# Designing a minibinder for a PadR family regulator

A surface that mixes exposed aromatic rings with charged side chains poses a double problem: a binder must cover the nonpolar patches while offering partners to the polar groups it buries. The site considered here is such a surface, on a PadR family transcriptional regulator from unclassified Theionarchaea. All structures and outcomes below come from prediction, and no affinity has been measured.

Target sequence: MRNEETGGDPKFEKNLISGIISLILLAITEKSKEPLYGYRIWKEMEARENGKVSLKQGTIYPVLRTLQKEGLLESEIRASESGPARKYYWITAKGKGTLKIWKESWYNTRDFVESILGGETHE

Starting minibinder, 71 residues: RPLTEEEQDAVDEMALRVYFSPKGESFRRAARRRGLTDEEIHGELAARAEAFVREGYEVEELEEFAERYLQ

The predicted pose of the binder on its target:
């Protein structure tokens, strides 16, 4: 009954995105002109995956904390006059440098995978 | 008392999980009819998640949160 999901393989898809989630989260924070909290970060992911993100909503927080501990993000708990405090994240200079390196690794990996999967029957 | 960083993480995670759940969707629809913005709606859920965490519940107890704090 859960064996047949709409023609996809959700477990495989989850494993793929889990392997690159750190790249995704860094890139979202780098593109932002302002600090982001988890809801805003999740909405950015959701909007780009046709409203469907293959990860559980709470899985980004351990990754965000790891990125912070490694110095790639900073965070601050900010009080709000109209709502509760939230933890906001932003990319550091080290994070921007790391992102450049990770983007290159991603493009090389993408090209390699495409070369193996290449469906072209014509040279 | 102020929340620890770990407690704040739990609040933030719970609020996000609920916001996008089916019961959270019903909550958001009702709140939008009241004229609330998405940020205000998330803020209301976060405030309720904070109360729930202060009572000592874990982030995994989403059904209990929904039963107690969402209508």
């Amino acid at each position: 009954m859960r064996n047949e999901e709409t023609g996809g393989d959700p477990k495989f898809e989850k494993n793929l995105i889990s392997g690159i989630i750190s790249l995704i989260l860094l890139a979202i924070t780098e593109k932002s002109k302002e600090p982001l909290y988890g809801y805003r970060i999740w909405k950015e992911m959701e909007a780009r995956e046709n409203g469907k993100v293959s990860l559980k909503q709470g899985t980004i927080y351990p990754v965000l904390r790891t990125l912070q501990k490694e110095g790639l993000l900073e965070s601050e708990i900010r009080a709000s006059e109209s709502g509760p405090a939230r933890k906001y994240y932003w990319i550091t200079a080290k994070g921007k440098g790391t992102l450049k390196i990770w983007k290159e690794s991603w493009y090389n990996t993408r090209d390699f995978v495409e070369s193996i999967l290449g469906g072209e029957t014509h040279e | 008392r102020p929340l620890t960083e770990e407690e704040q993480d739990a609040v933030d995670e719970m609020a996000l999980r609920v916001y996008f759940s089916p019961k959270g969707e019903s909550f958001r629809r009702a709140a939008r009819r009241r004229g609330l913005t998405d940020e205000e709606i998330h803020g209301e859920l976060a405030a309720r998640a904070e109360a729930f965490v202060r009572e000592g519940y874990e982030v995994e107890e989403l059904e209990e949160f929904a039963e107690r704090y969402l209508q």

In the starting model, the binder's first helix runs from the target's strand residues I77 and K87, past R65 and Y61, to W42. Its third helix meets the target's Y37, Y39 and P84. Each variant is compared with the parent sequence, the best design up to that point. Changed positions always belong to the binder.

## Variant 1: L to R at position 16, E to K at position 39

With these changes, the design is expected to be a far weaker binder. In the parent, L16 lies among the target's Y39, W42, Q57 and Y61, while the binder's E39, in helix 3, hydrogen bonds to target Y37. The variant cannot be placed reliably. Burying a charge among aromatic rings is plausibly costly, but the charge reversal at position 39 may also contribute.

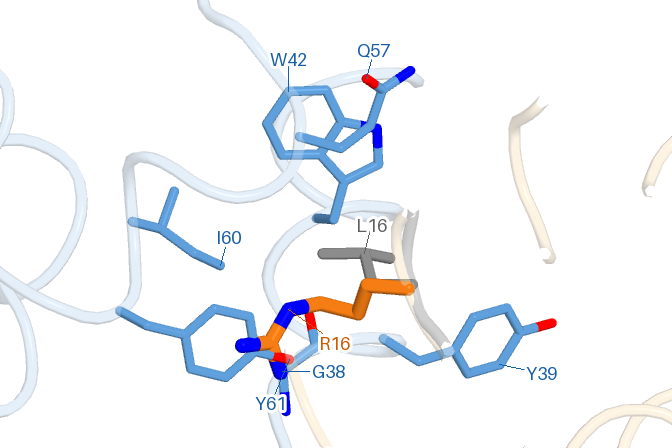
L to R at position 16, laid onto the parent's pose near target Y39, W42, Q57 and Y61, with the old side chain gray, the new one orange and target residues blue. Only one of the repeated predictions is pictured each time, with dashes for its possible hydrogen bonds; only those that persist from model to model count as bonds in the text.

## Variant 2: D to E at position 9, D to N at position 12

Much weaker binding is predicted for this pair. The parent's D9 forms salt bridges with target R65 and K87, and its D12 touches target Y61 and hydrogen bonds to the K87 backbone. No dependable binding geometry emerges for the variant. Lengthening one acid and neutralizing the other may upset a closely fitted polar network.

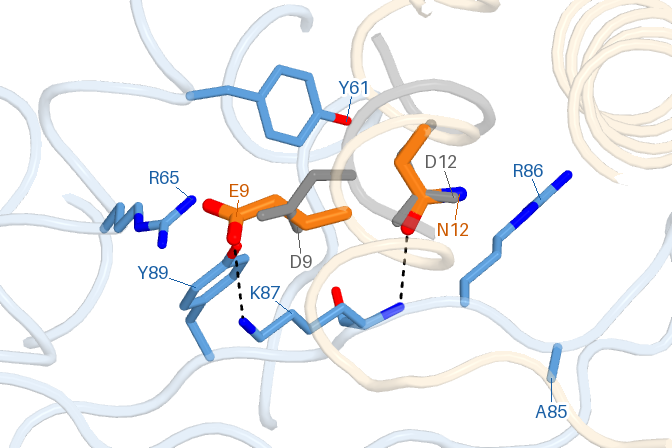
D to E at position 9 and D to N at position 12, with target Y61, R65, R86 and K87.

## Variant 3: E to R at position 5

The result is expected to be a weaker binder. E5, early in helix 1, rests on target I77 and pairs with target K87. With arginine the docking becomes uncertain, probably because a repulsion replaces that attraction.

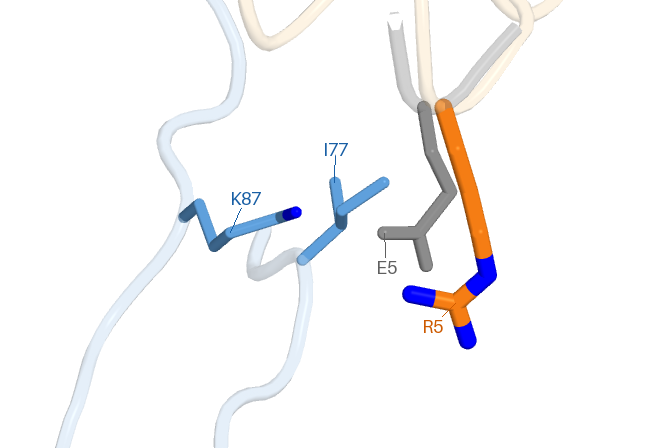
E to R at position 5, beside target I77 and K87.

## Variant 4: Q to W at position 8

This variant is expected to be a stronger binder, and it becomes the parent. Q8 lies against target I77 and A85 and hydrogen bonds to the A85 backbone. Tryptophan gives up that bond but covers the same residues, and its broad ring likely suits their nonpolar surface better. Other contacts shift too: binder D9 gains a hydrogen bond to target Y89, while binder A46 leaves target P84.

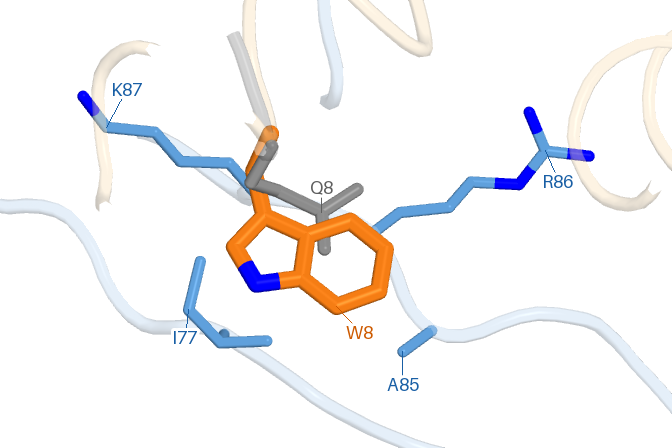
Q to W at position 8, with target I77, A85, R86 and K87.

## Variant 5: E to R at position 5

In the new parent, this change is predicted to give a far weaker binder. Here E5 hydrogen bonds to target Q68 as well as pairing with K87. R5 puts a positive charge close to that lysine, and binder D9 loses its packing on K87 and its bond to Y89. Repulsion thus seems to disturb the neighbouring contacts as well.

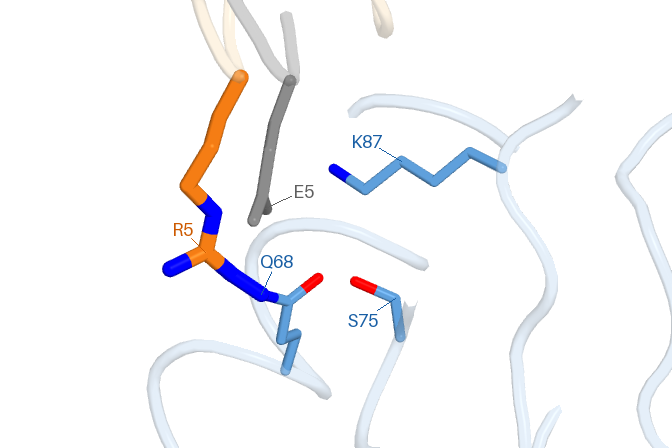
E to R at position 5, near target Q68, S75 and K87.

## Variant 6: E to K at position 6, D to E at position 12

A weaker binder is expected from this combination. E6 only grazes target R65, and K6 has no lasting contact. D12 now sits against target G38 and Y61, hydrogen bonds to Y61 and the Y39 backbone, and forms a salt bridge with R86. E12 stays on Y61 but bonds to the K87 backbone, giving up G38, Y39 and R86. The longer acid may fit poorly, although K6 also brings positive charge toward a basic surface.

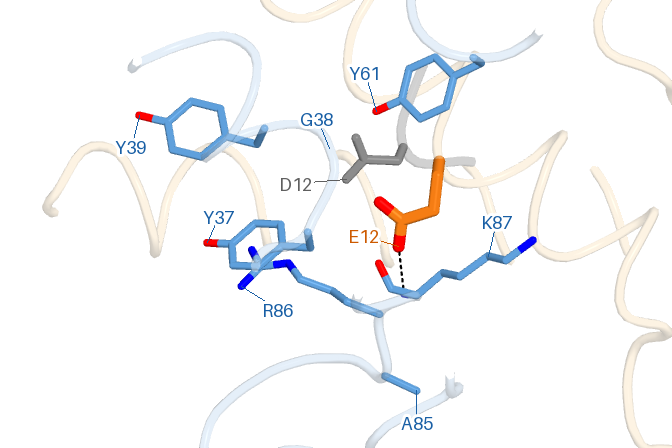
D to E at position 12, among target G38, Y39, Y61, R86 and K87.

## Variant 7: R to Q at position 17

Predicted binding weakens with this change. R17 brushes target Q57 and G58, whereas Q17 brushes only G58, and binder D9 stops packing on target R65. Such marginal contacts at position 17 do not readily explain the result.

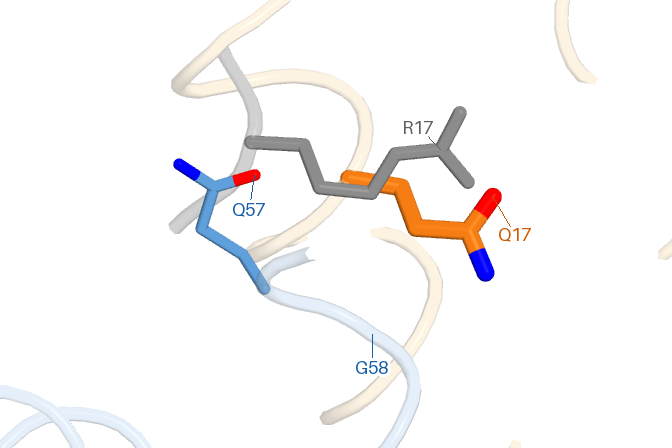
R to Q at position 17, near target Q57 and G58.

## Variant 8: F to Y at position 20, D to Q at position 38

Together these changes yield what is expected to be a stronger binder, and both are carried forward. Y20 keeps the phenylalanine's contacts with target W42, E46 and Q57, and its hydroxyl adds a hydrogen bond to E46. In helix 3, D38 hardly reaches target Y39, while Q38 hydrogen bonds to target K43. Binder W8 also gains contact with target K87. Either new bond could account for the improvement.

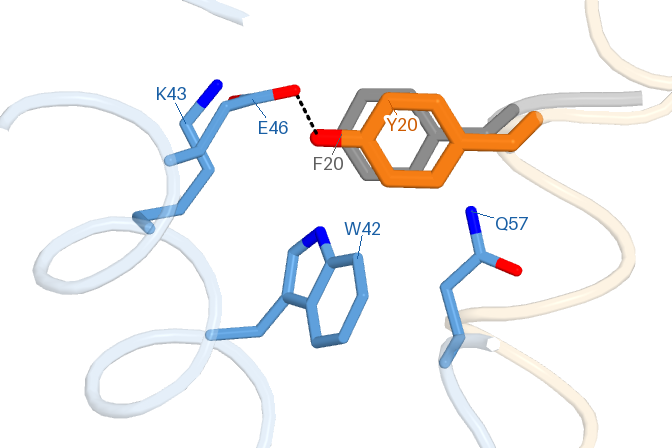
F to Y at position 20, with target W42, K43, E46 and Q57.

## Variant 9: W to S at position 8, R to Y at position 17

The expectation here is a much weaker binder. The parent's W8 covers target I77, A85 and K87, and its R17 skims target Q57 and G58. The variant has no trustworthy bound model. Serine is probably too small to cover that patch, but replacing R17 is also unfavorable on its own in variant 7.

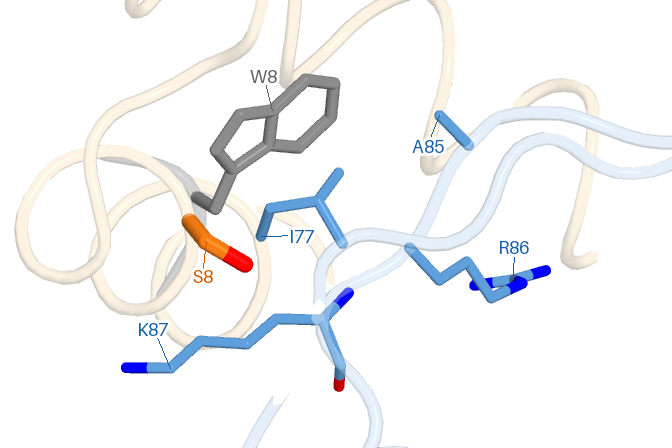
W to S at position 8, laid onto the parent's pose near target I77, A85 and K87.

## Variant 10: E to D at position 5, E to D at position 63

Shortening both acids is expected to make a stronger binder, which becomes the parent. D5 retains the salt bridge with target K87 and the hydrogen bond to Q68, but drops a bond that E5 has acquired with S75. Position 63, in helix 4, stays clear of the target before and after. The contacts offer no evident reason for the gain, and neither change can take sole credit.

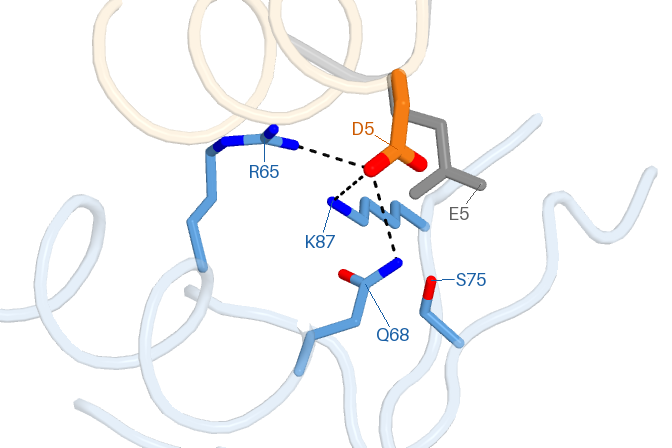
E to D at position 5, with target R65, Q68, S75 and K87.

## Variant 11: E to K at position 13, H to R at position 42

Binding is predicted to be far weaker. In the parent, E13 lies on target G58 and Y61, and H42, in helix 3, rests on target Y39 and hydrogen bonds to R86. The variant's placement is unresolved. Both changes add positive charge facing a basic site, which may be the cause.

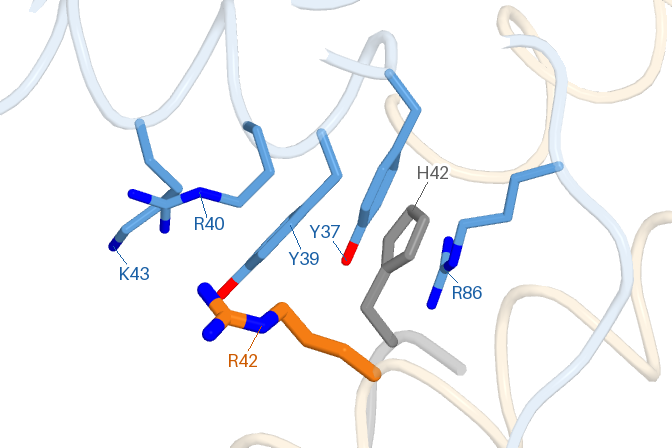
H to R at position 42, laid onto the parent's pose near target Y37, Y39 and R86.

## Variant 12: R to K at position 28

This variant is expected to bind about as well as the parent, which is retained. Position 28, in helix 2, makes no persistent target contact with either residue, and the change preserves its charge.

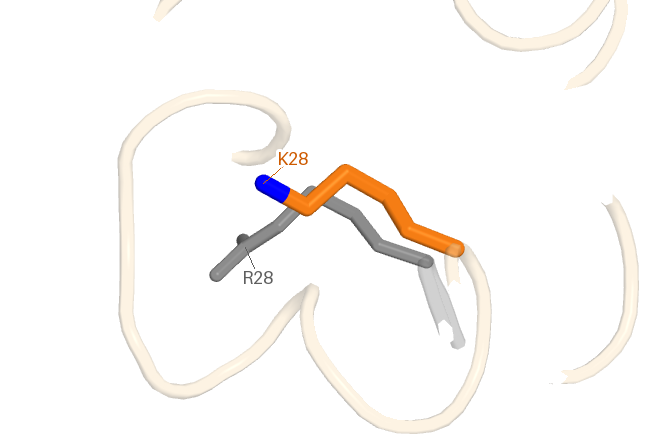
R to K at position 28, with no target residue close enough to be drawn.

## Variant 13: D to E at position 5, E to S at position 13

These changes are expected to produce a far weaker binder. E5 keeps the salt bridge with target K87 and bonds to S75 in place of Q68. S13 still touches target Y61 but no longer reaches G58. Since earlier parents accommodate E5, suspicion falls on the small, neutral serine, although it is not tested alone.

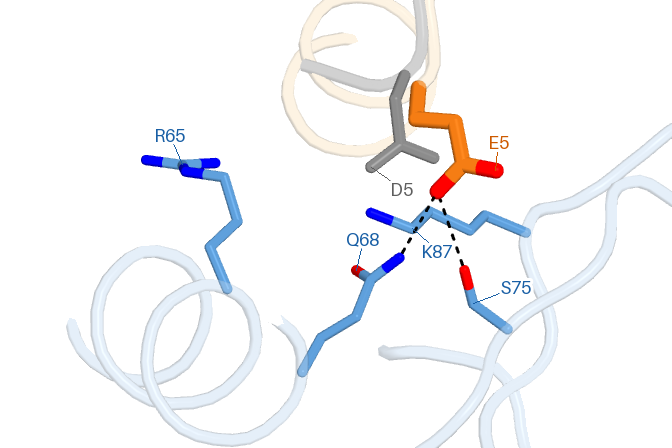
D to E at position 5, beside target R65, Q68, S75 and K87.

## Variant 14: D to N at position 5, L to F at position 16

The prediction for this pair is a weaker binder. N5 remains against target K87, with a backbone hydrogen bond, but loses the salt bridge and the bond to Q68. F16 adds target Y39 to the leucine's contacts with W42, Q57 and Y61, yet binder Y20 parts from W42 and E46. The lost charge or crowding by the new ring may outweigh the gains, which include a salt bridge between binder E39 and target R40.

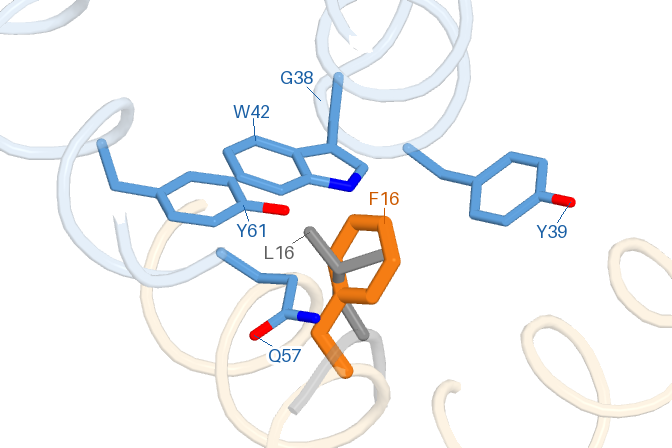
L to F at position 16, among target Y39, W42, Q57 and Y61.

## Variant 15: R to I at position 17

Isoleucine is expected to give a weaker binder than the parent. R17 lightly touches target Q57 and G58, and I17 only Q57. As with glutamine, the contacts leave the loss unexplained. Arginine may help through its charge or by supporting the helix.

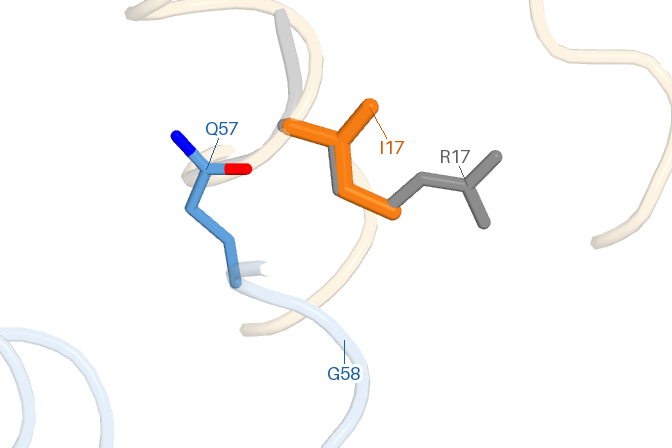
R to I at position 17, near target Q57 and G58.

## Variant 16: D to Y at position 9, E to W at position 13

A much weaker binder is predicted. Y9 lies against target Y61, R65 and K87, but lacks the aspartate's salt bridges and its bond to Y89. W13 touches target G58 and Y61, just as E13 does, while binder D5 loses its bond to target Q68. Added aromatic surface apparently cannot compensate for removing these acids.

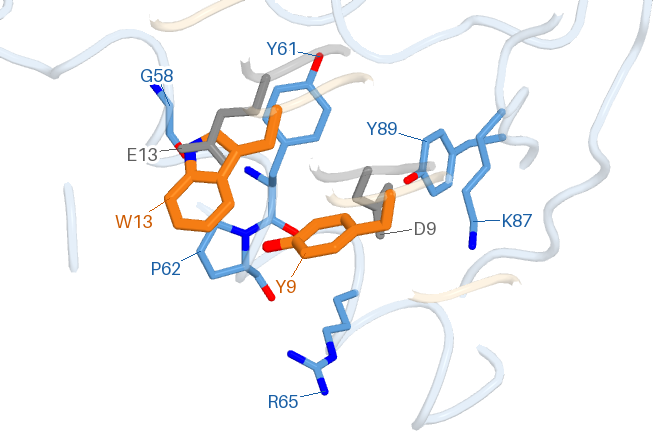
D to Y at position 9 and E to W at position 13, with target G58, Y61, R65, K87 and Y89.

## The resulting design

Variant 10 is the best overall, differing from the start by D5, W8, Y20, Q38 and D63. It is expected to be a far stronger binder than the starting design, and its interface is modelled with confidence.

Final sequence: RPLTDEEWDAVDEMALRVYYSPKGESFRRAARRRGLTQEEIHGELAARAEAFVREGYEVEELDEFAERYLQ

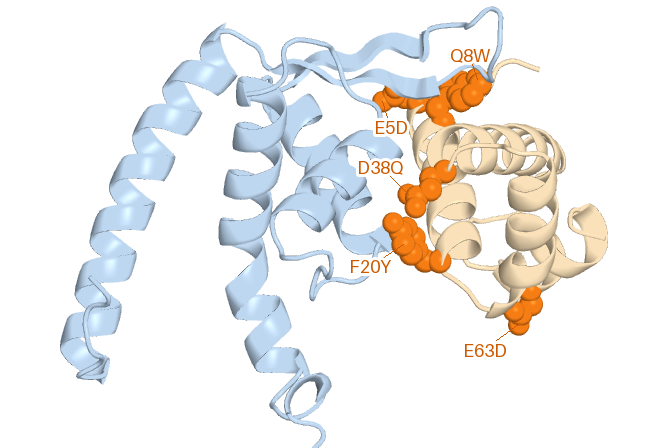
The whole final complex, with the target pale blue, the binder pale orange and the side chains that differ from the start as orange spheres.

## What this target wants from a binder

The predictions favor an acidic face on helix 1, with aspartates at positions 5, 9 and 12 meeting target K87, R65 and R86, and glutamate at 13 against target Y61. They favor tryptophan at 8 over target I77 and A85, leucine at 16 between target W42 and Y61, and tyrosine at 20 reaching target E46. Arginine is preferred at 17, for unclear reasons. In helix 3, the favored design places Q38 at target K43, E39 at target Y37 and H42 at target Y39 and R86.

The clearest thing to avoid is positive charge at position 5. Variants that add positive charge elsewhere in the interface, lengthen or remove the acids at 9, 12 and 13, shrink position 8 or enlarge position 16 also fare worse, although that evidence comes from paired changes.